Nanobody design against a Flavobacteriaceae lactoylglutathione lyase family enzyme

The target is a catechol 2,3-dioxygenase-like lactoylglutathione lyase family enzyme from Flavobacteriaceae. Its sequence, possibly one domain of the protein, is: MPIQFKRATLLVADLKKSLSIYSDILGFSVNYIKKSEDDSYSYPVFNLPKNAQVTFCALDSPSQKRTFALTEVKEYKLPEPKGPRMAVLVLQVDDLKKMISNIASLGLETLDFLKDTTDGESYLEQAFIDFDGHLILLYEILKE

The binder is a 112-residue nanobody, numbered sequentially rather than by an antibody scheme, which starts as: EVQLVESGGGLVQAGGSLRLSCVASGIILDDSILAWYRQPPGNERDWVATIYLSKLNYADSVKGRFTVSRDNAKNTLYLQMNSLEPEDTATYYCWDLFDKIWGQGTLVTVSS

Structure prediction before any mutation:
Amino acid sequence: MPIQFKRATLLVADLKKSLSIYSDILGFSVNYIKKSEDDSYSYPVFNLPKNAQVTFCALDSPSQKRTFALTEVKEYKLPEPKGPRMAVLVLQVDDLKKMISNIASLGLETLDFLKDTTDGESYLEQAFIDFDGHLILLYEILKE
Amino acid sequence: EVQLVESGGGLVQAGGSLRLSCVASGIILDDSILAWYRQPPGNERDWVATIYLSKLNYADSVKGRFTVSRDNAKNTLYLQMNSLEPEDTATYYCWDLFDKIWGQGTLVTVSS
């Protein structure tokens, strides 16, 4: 059986704040929210201490069930990233400029806008940093 | 209970300046996301500016002319509006994103 991408998971400090981005603006839908058990595999996977309180939120995109997730971590302060950003989540969207304006209205950092062409197809690209320091790159494929 | 009260609106000539204030009470959160929105007559509310921690974000239409700031000792959010244009005429609202609370609004009218 070939490899299949199942989902990405981001650790977040405040699920409600993160859902204002990923659900309210970007259009992911909450599939379910579940507080993790004390023996959850999330603790060794994310190298979290036992006193951390972990809640899992599975998200659907419009076309794919449970393809994204947010793991809320309470009672443990998540580190603020420093140095080079080590990962990016890349999402295709419609109307990039409107999406970025809505992101900026949440007080989040946005990076410089880029227009580029690859293999005869034009793209608009712009990244933002979410409340927890995760790098998200949005792009829009232009007609023509 | 969280309450936001805007003030400082009024009639001003094009090219003029005005400073709006939003006094907040009942805010319990350590880090609030506070924003200014405006509703031009007969239109929907538009985002103007947001302050979150040390980050200041502005809508393109007001960049370079408007400045958002906060005085934590007075629990007050400000919007300094310079080089006002007739298109800036609107009711200006203060918004607390996390608590989802609006103020009552303050009317700014910019005459030509």

The site comprises the target's helical residues Lys17, Lys97, Ser101, Ala104, Ser105 and Leu106, and its loop residues Gly107, Leu108, Glu109 and Phe131. All structures and binding outcomes here come from computed models, not measurements. Each variant is compared with the template, meaning the best design so far.

The swap N57T, in CDR2, is predicted to be neutral. The binder's Asn57 hydrogen bonds to the target backbone at Ala104 and Leu108 and packs against Ala104 and Gly107. Threonine keeps the Ala104 bond and the Gly107 contact, so a small polar side chain with one backbone bond appears sufficient. The template retains Asn57.

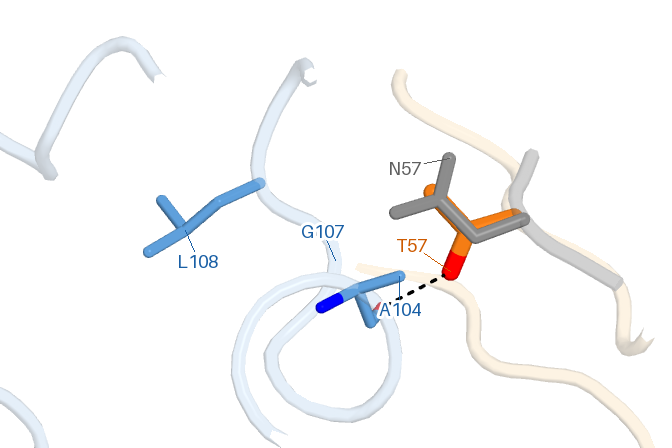
N57T beside target Ala104, Gly107 and Leu108, with the old side chain gray, the new one orange and target residues blue. Here and below, any dashes link polar atoms that lie close in one sampled model; a bond that most other predictions lack is treated as absent in the text.

I33T, in CDR1, gives a large predicted loss. The binder's Ile33 rests against the target's Leu106 and Phe131, whereas the threonine variant cannot be placed reliably. Threonine is also branched but is smaller and polar, probably a poor match for this hydrophobic pair.

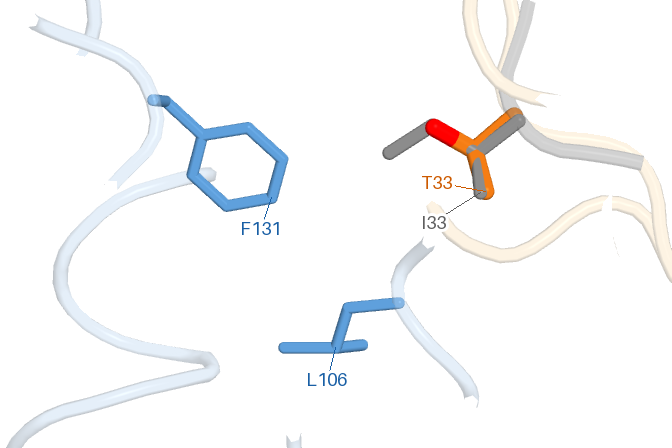
I33T with target Leu106 and Phe131.

With D31Q, also in CDR1, the design ranks far worse. The binder's Asp31 has no consistent contact with the target, yet replacing it with glutamine leaves the binding mode uncertain. The contacts do not explain this, though the aspartate might contribute through its charge or the shape of the loop.

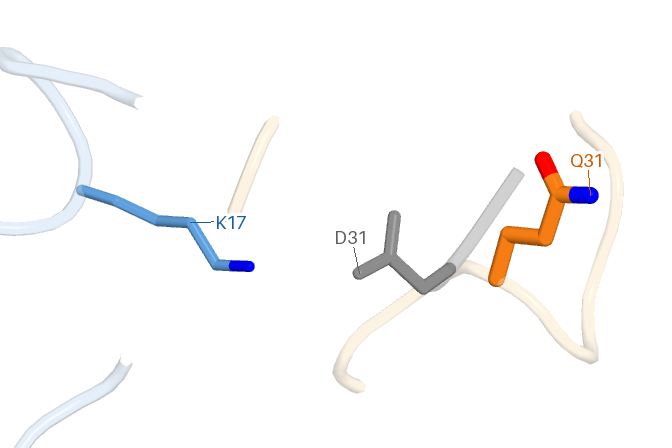
D31Q with target Lys17.

Combining I33D with L97N in CDR3 is predicted to be strongly deleterious. Both original side chains touch the target's Leu106, with Ile33 also reaching Phe131, and the variant has no dependable docking position. Burying charged and polar groups against a hydrophobic patch is likely costly, but the two effects cannot be separated.

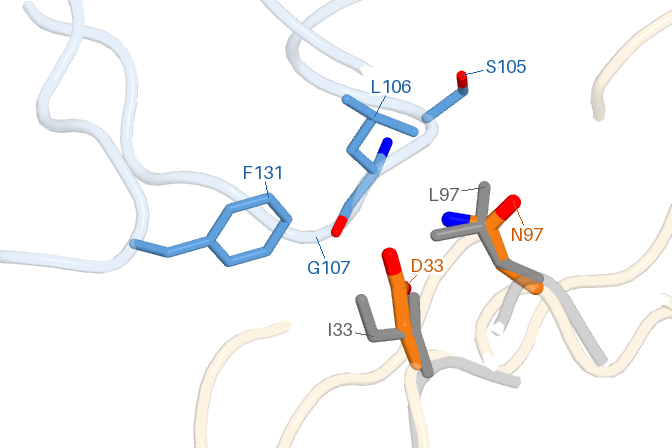
I33D and L97N laid onto the template's pose, near target Ser105, Leu106, Gly107 and Phe131.

The CDR2 pair T50A and K55E is far inferior by the score. The binder's Thr50 hydrogen bonds to the backbone of target Ser105 and packs against Ser105 and Gly107, while its Lys55 only grazes Gly107 and Glu109. No convincing complex emerges for the variant. Alanine lacks the hydroxyl, and glutamate brings a negative charge near Glu109, so either swap could be responsible.

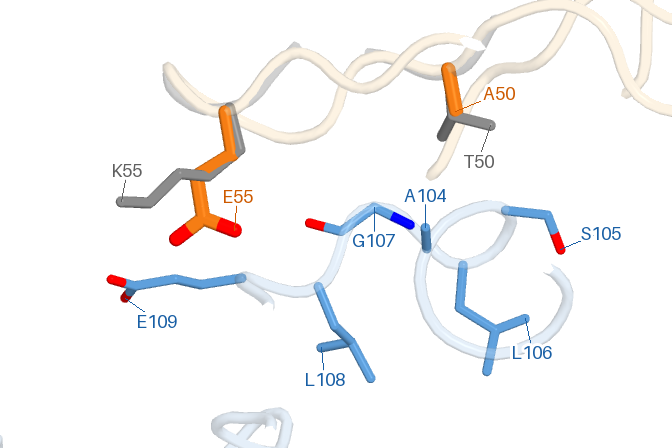
T50A and K55E laid onto the template's pose, along target residues Ala104 to Glu109.

T50N alone ranks much worse. Thr50's bond to the target's Ser105 and its packing on Gly107 give way to an unresolved interface. Since asparagine can also form hydrogen bonds, polarity is seemingly not enough, and its longer reach may not fit so close to the target backbone.

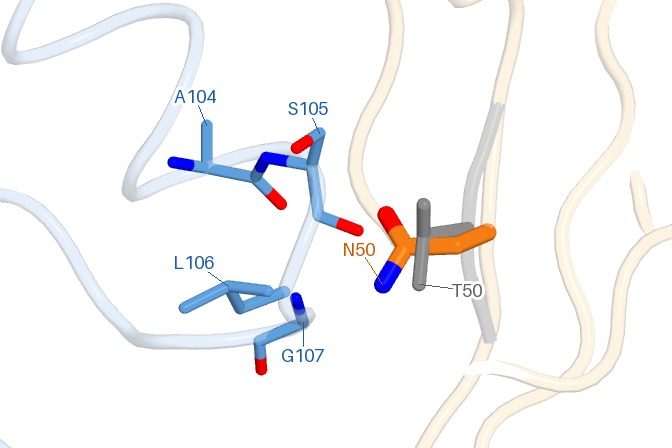
T50N laid onto the template's pose, beside target Ala104, Ser105, Leu106 and Gly107.

A large predicted loss follows I33M. The model no longer settles on an orientation, although methionine is hydrophobic like the isoleucine that meets target Leu106 and Phe131. Together with I33T, this suggests that the position needs isoleucine's compact, branched shape as well as its nonpolar character.

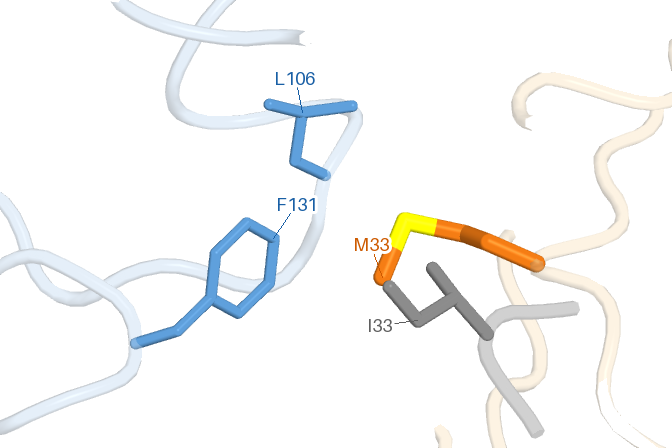
I33M with target Leu106 and Phe131.

T50L is predicted to be highly deleterious. Leucine has no hydroxyl to bond with the target's Ser105 backbone, and the variant's placement is unreliable. Both lone replacements of Thr50 are larger than threonine, which points to limited room over Ser105 and Gly107.

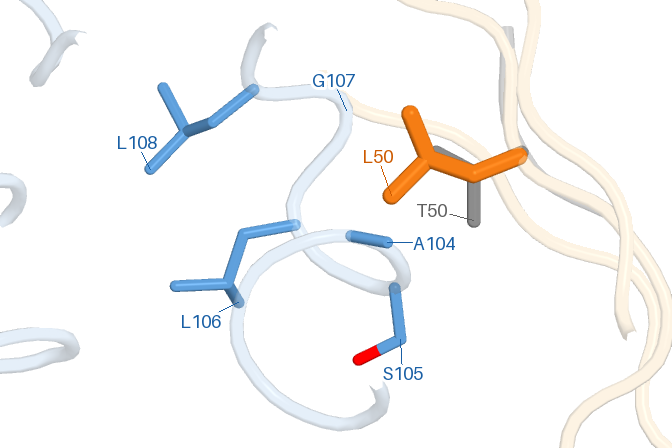
T50L laid onto the template's pose, along target residues Ala104 to Leu108.

The variant carrying Y52M and L97F ranks far below the template. The binder's Tyr52 lies against target Gly107 and Phe131, and its Leu97 against Leu106, but after the swaps no contacts can be assigned with confidence. One position loses a ring and the other gains a bulky one. Either could upset the fit, even though both new residues are hydrophobic.

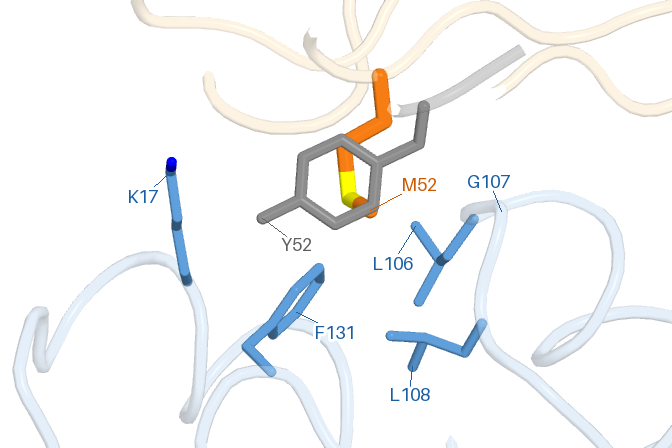
Y52M with target Lys17, Leu106, Gly107, Leu108 and Phe131.

N57I together with F98Q is markedly inferior by the score. In the template, Asn57 bonds to the target backbone and the CDR3 residue Phe98 packs against target Lys17, while the variant finds no well-defined pose. Isoleucine cannot make side-chain hydrogen bonds, and glutamine offers less nonpolar surface to the lysine's hydrocarbon chain. Their separate costs are unknown.

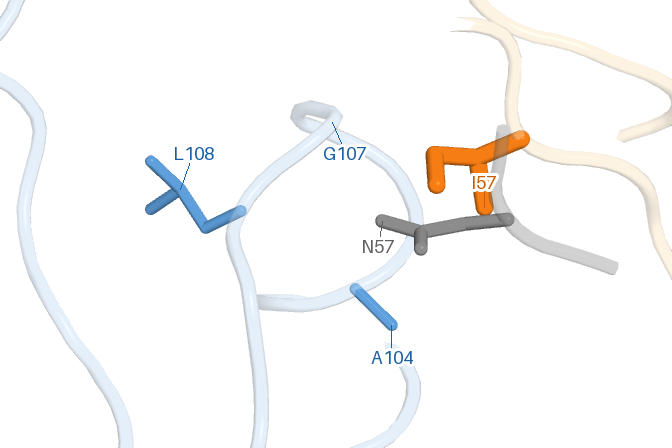
N57I with target Ala104, Gly107 and Leu108.

Pairing Y52R with F98I yields a predicted gain. Arg52 keeps tyrosine's contact with target Gly107 but not with Phe131, and Ile98 takes over the packing against Lys17. Elsewhere on the binder, Lys55 now meets target Glu109 and Ile33 loses touch with Leu106. Arginine's flat end may suit the exposed backbone at glycine, and Lys17 apparently does not require an aromatic partner. Neither swap can be credited alone, and both enter the template.

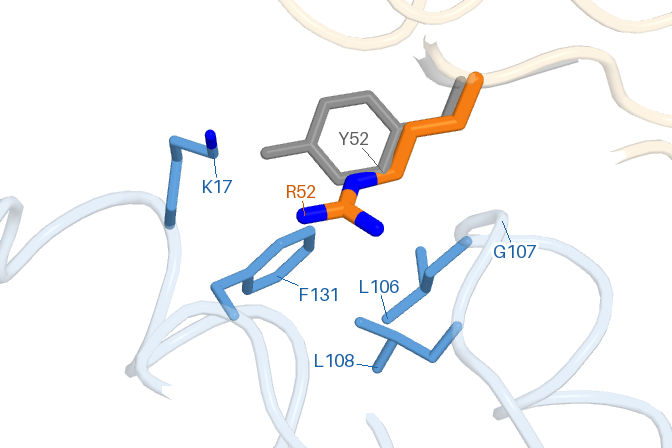
Y52R with target Lys17, Leu106, Gly107, Leu108 and Phe131.

I33A with R52H brings a steep predicted loss. The template's Ile33 touches target Phe131 and its Arg52 touches Gly107, but the variant's docking is indeterminate. Both side chains become shorter, and position 52 loses most of its charge. The result fits the earlier sensitivity of position 33, although histidine may share the blame.

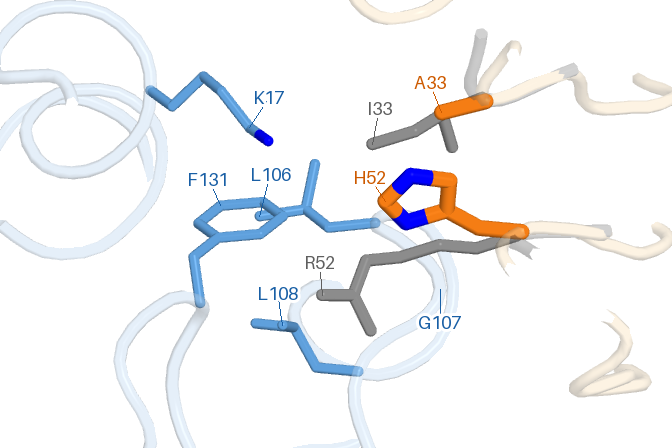
R52H and I33A laid onto the template's pose, near target Lys17, Leu106, Gly107, Leu108 and Phe131.

L97V is predicted to be beneficial. Valine packs against target Leu106 just as leucine does, and a salt bridge appears between the binder's Lys100 and the target's Asp24. The smaller hydrophobic side chain may let CDR3 settle more favorably, which would be consistent with the poor showing of the variants containing bulky phenylalanine or polar asparagine here. Val97 is carried forward.

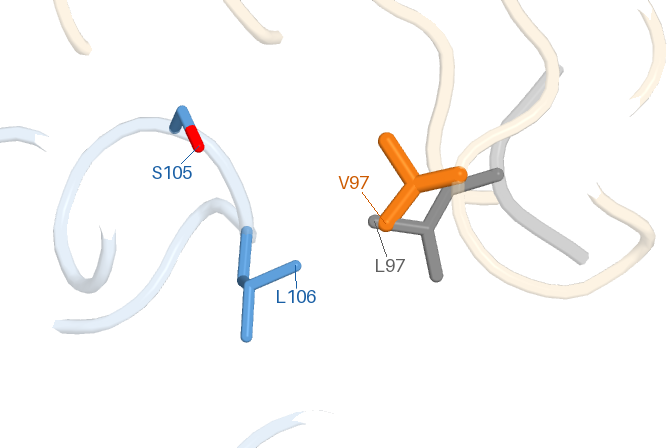
L97V with target Ser105 and Leu106.

K55I is superior by the score. In the current template Lys55 makes no lasting target contact, whereas Ile55 packs against target Glu109, and the binder's Asn57 gives up its contact with Gly107. Lysine might look like the natural partner for glutamate, but a less flexible nonpolar side chain may sit more steadily on the acid's hydrocarbon stem. Ile55 joins the template.

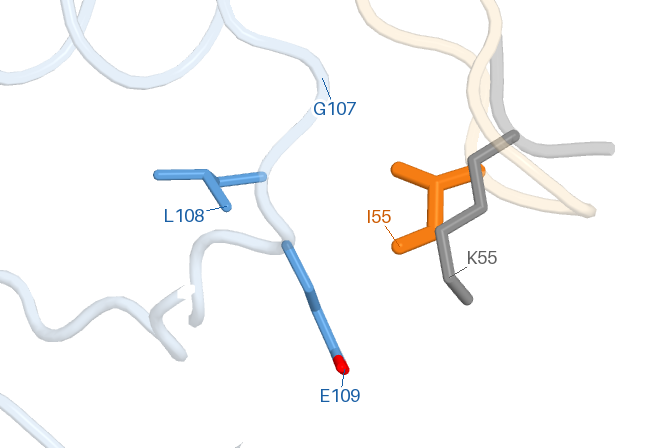
K55I with target Gly107, Leu108 and Glu109.

N57M ranks far worse. Methionine packs against target Ala104, Gly107 and Leu108, but both of asparagine's hydrogen bonds to the backbone disappear. The wider packing probably cannot compensate for leaving those backbone groups unpaired. This agrees with the neutral result for threonine, which keeps one bond, so the template retains Asn57.

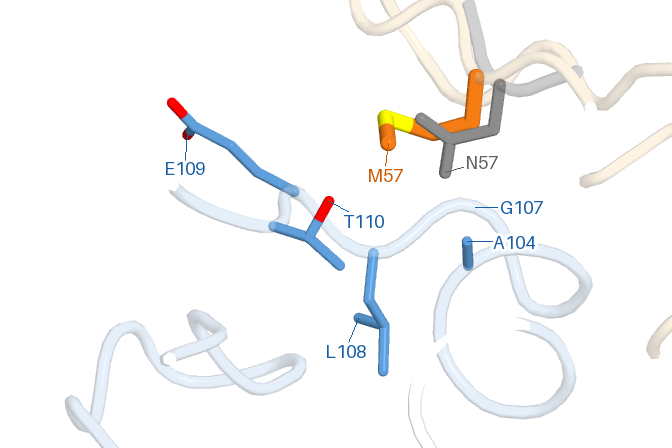
N57M with target Ala104, Gly107, Leu108, Glu109 and Thr110.

The best design overall carries Y52R, K55I, L97V and F98I. It ranks far better than the start and has a confidently predicted interface. In its model, Arg52 hydrogen bonds to the target's Gly107 backbone and also touches Phe131, while the Lys100 salt bridge is not among the main contacts. Its sequence is: EVQLVESGGGLVQAGGSLRLSCVASGIILDDSILAWYRQPPGNERDWVATIRLSILNYADSVKGRFTVSRDNAKNTLYLQMNSLEPEDTATYYCWDVIDKIWGQGTLVTVSS

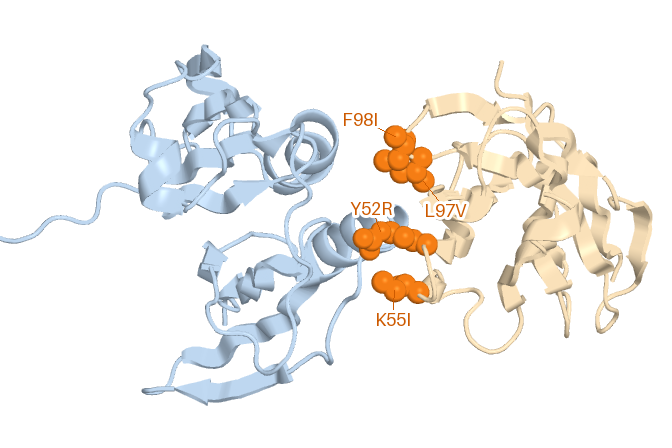
The whole final complex, with the target pale blue, the binder pale orange and side chains that differ from the start as orange spheres.

For this target, the predictions favor polar CDR2 side chains that bond to the exposed backbone from Ala104 to Leu108, surrounded by compact hydrophobic ones. On the binder, this means threonine at 50 for the target's Ser105, asparagine or possibly threonine at 57 for Ala104, and arginine at 52 for Gly107. Around them, Ile33 meets target Phe131, Val97 meets Leu106, Ile98 meets Lys17 and Ile55 meets Glu109. The support for Arg52 and Ile98 applies to them as a pair. Framework Trp47 covers target Ala104 and Ser105 but is never varied.

The predictions disfavor replacing Ile33, enlarging Thr50, putting a nonpolar residue at 57, and changing Asp31 to glutamine despite its lack of a steady contact. Bulky or polar residues at 97 and an acid at 55 are also suspect, though these appear only alongside other swaps.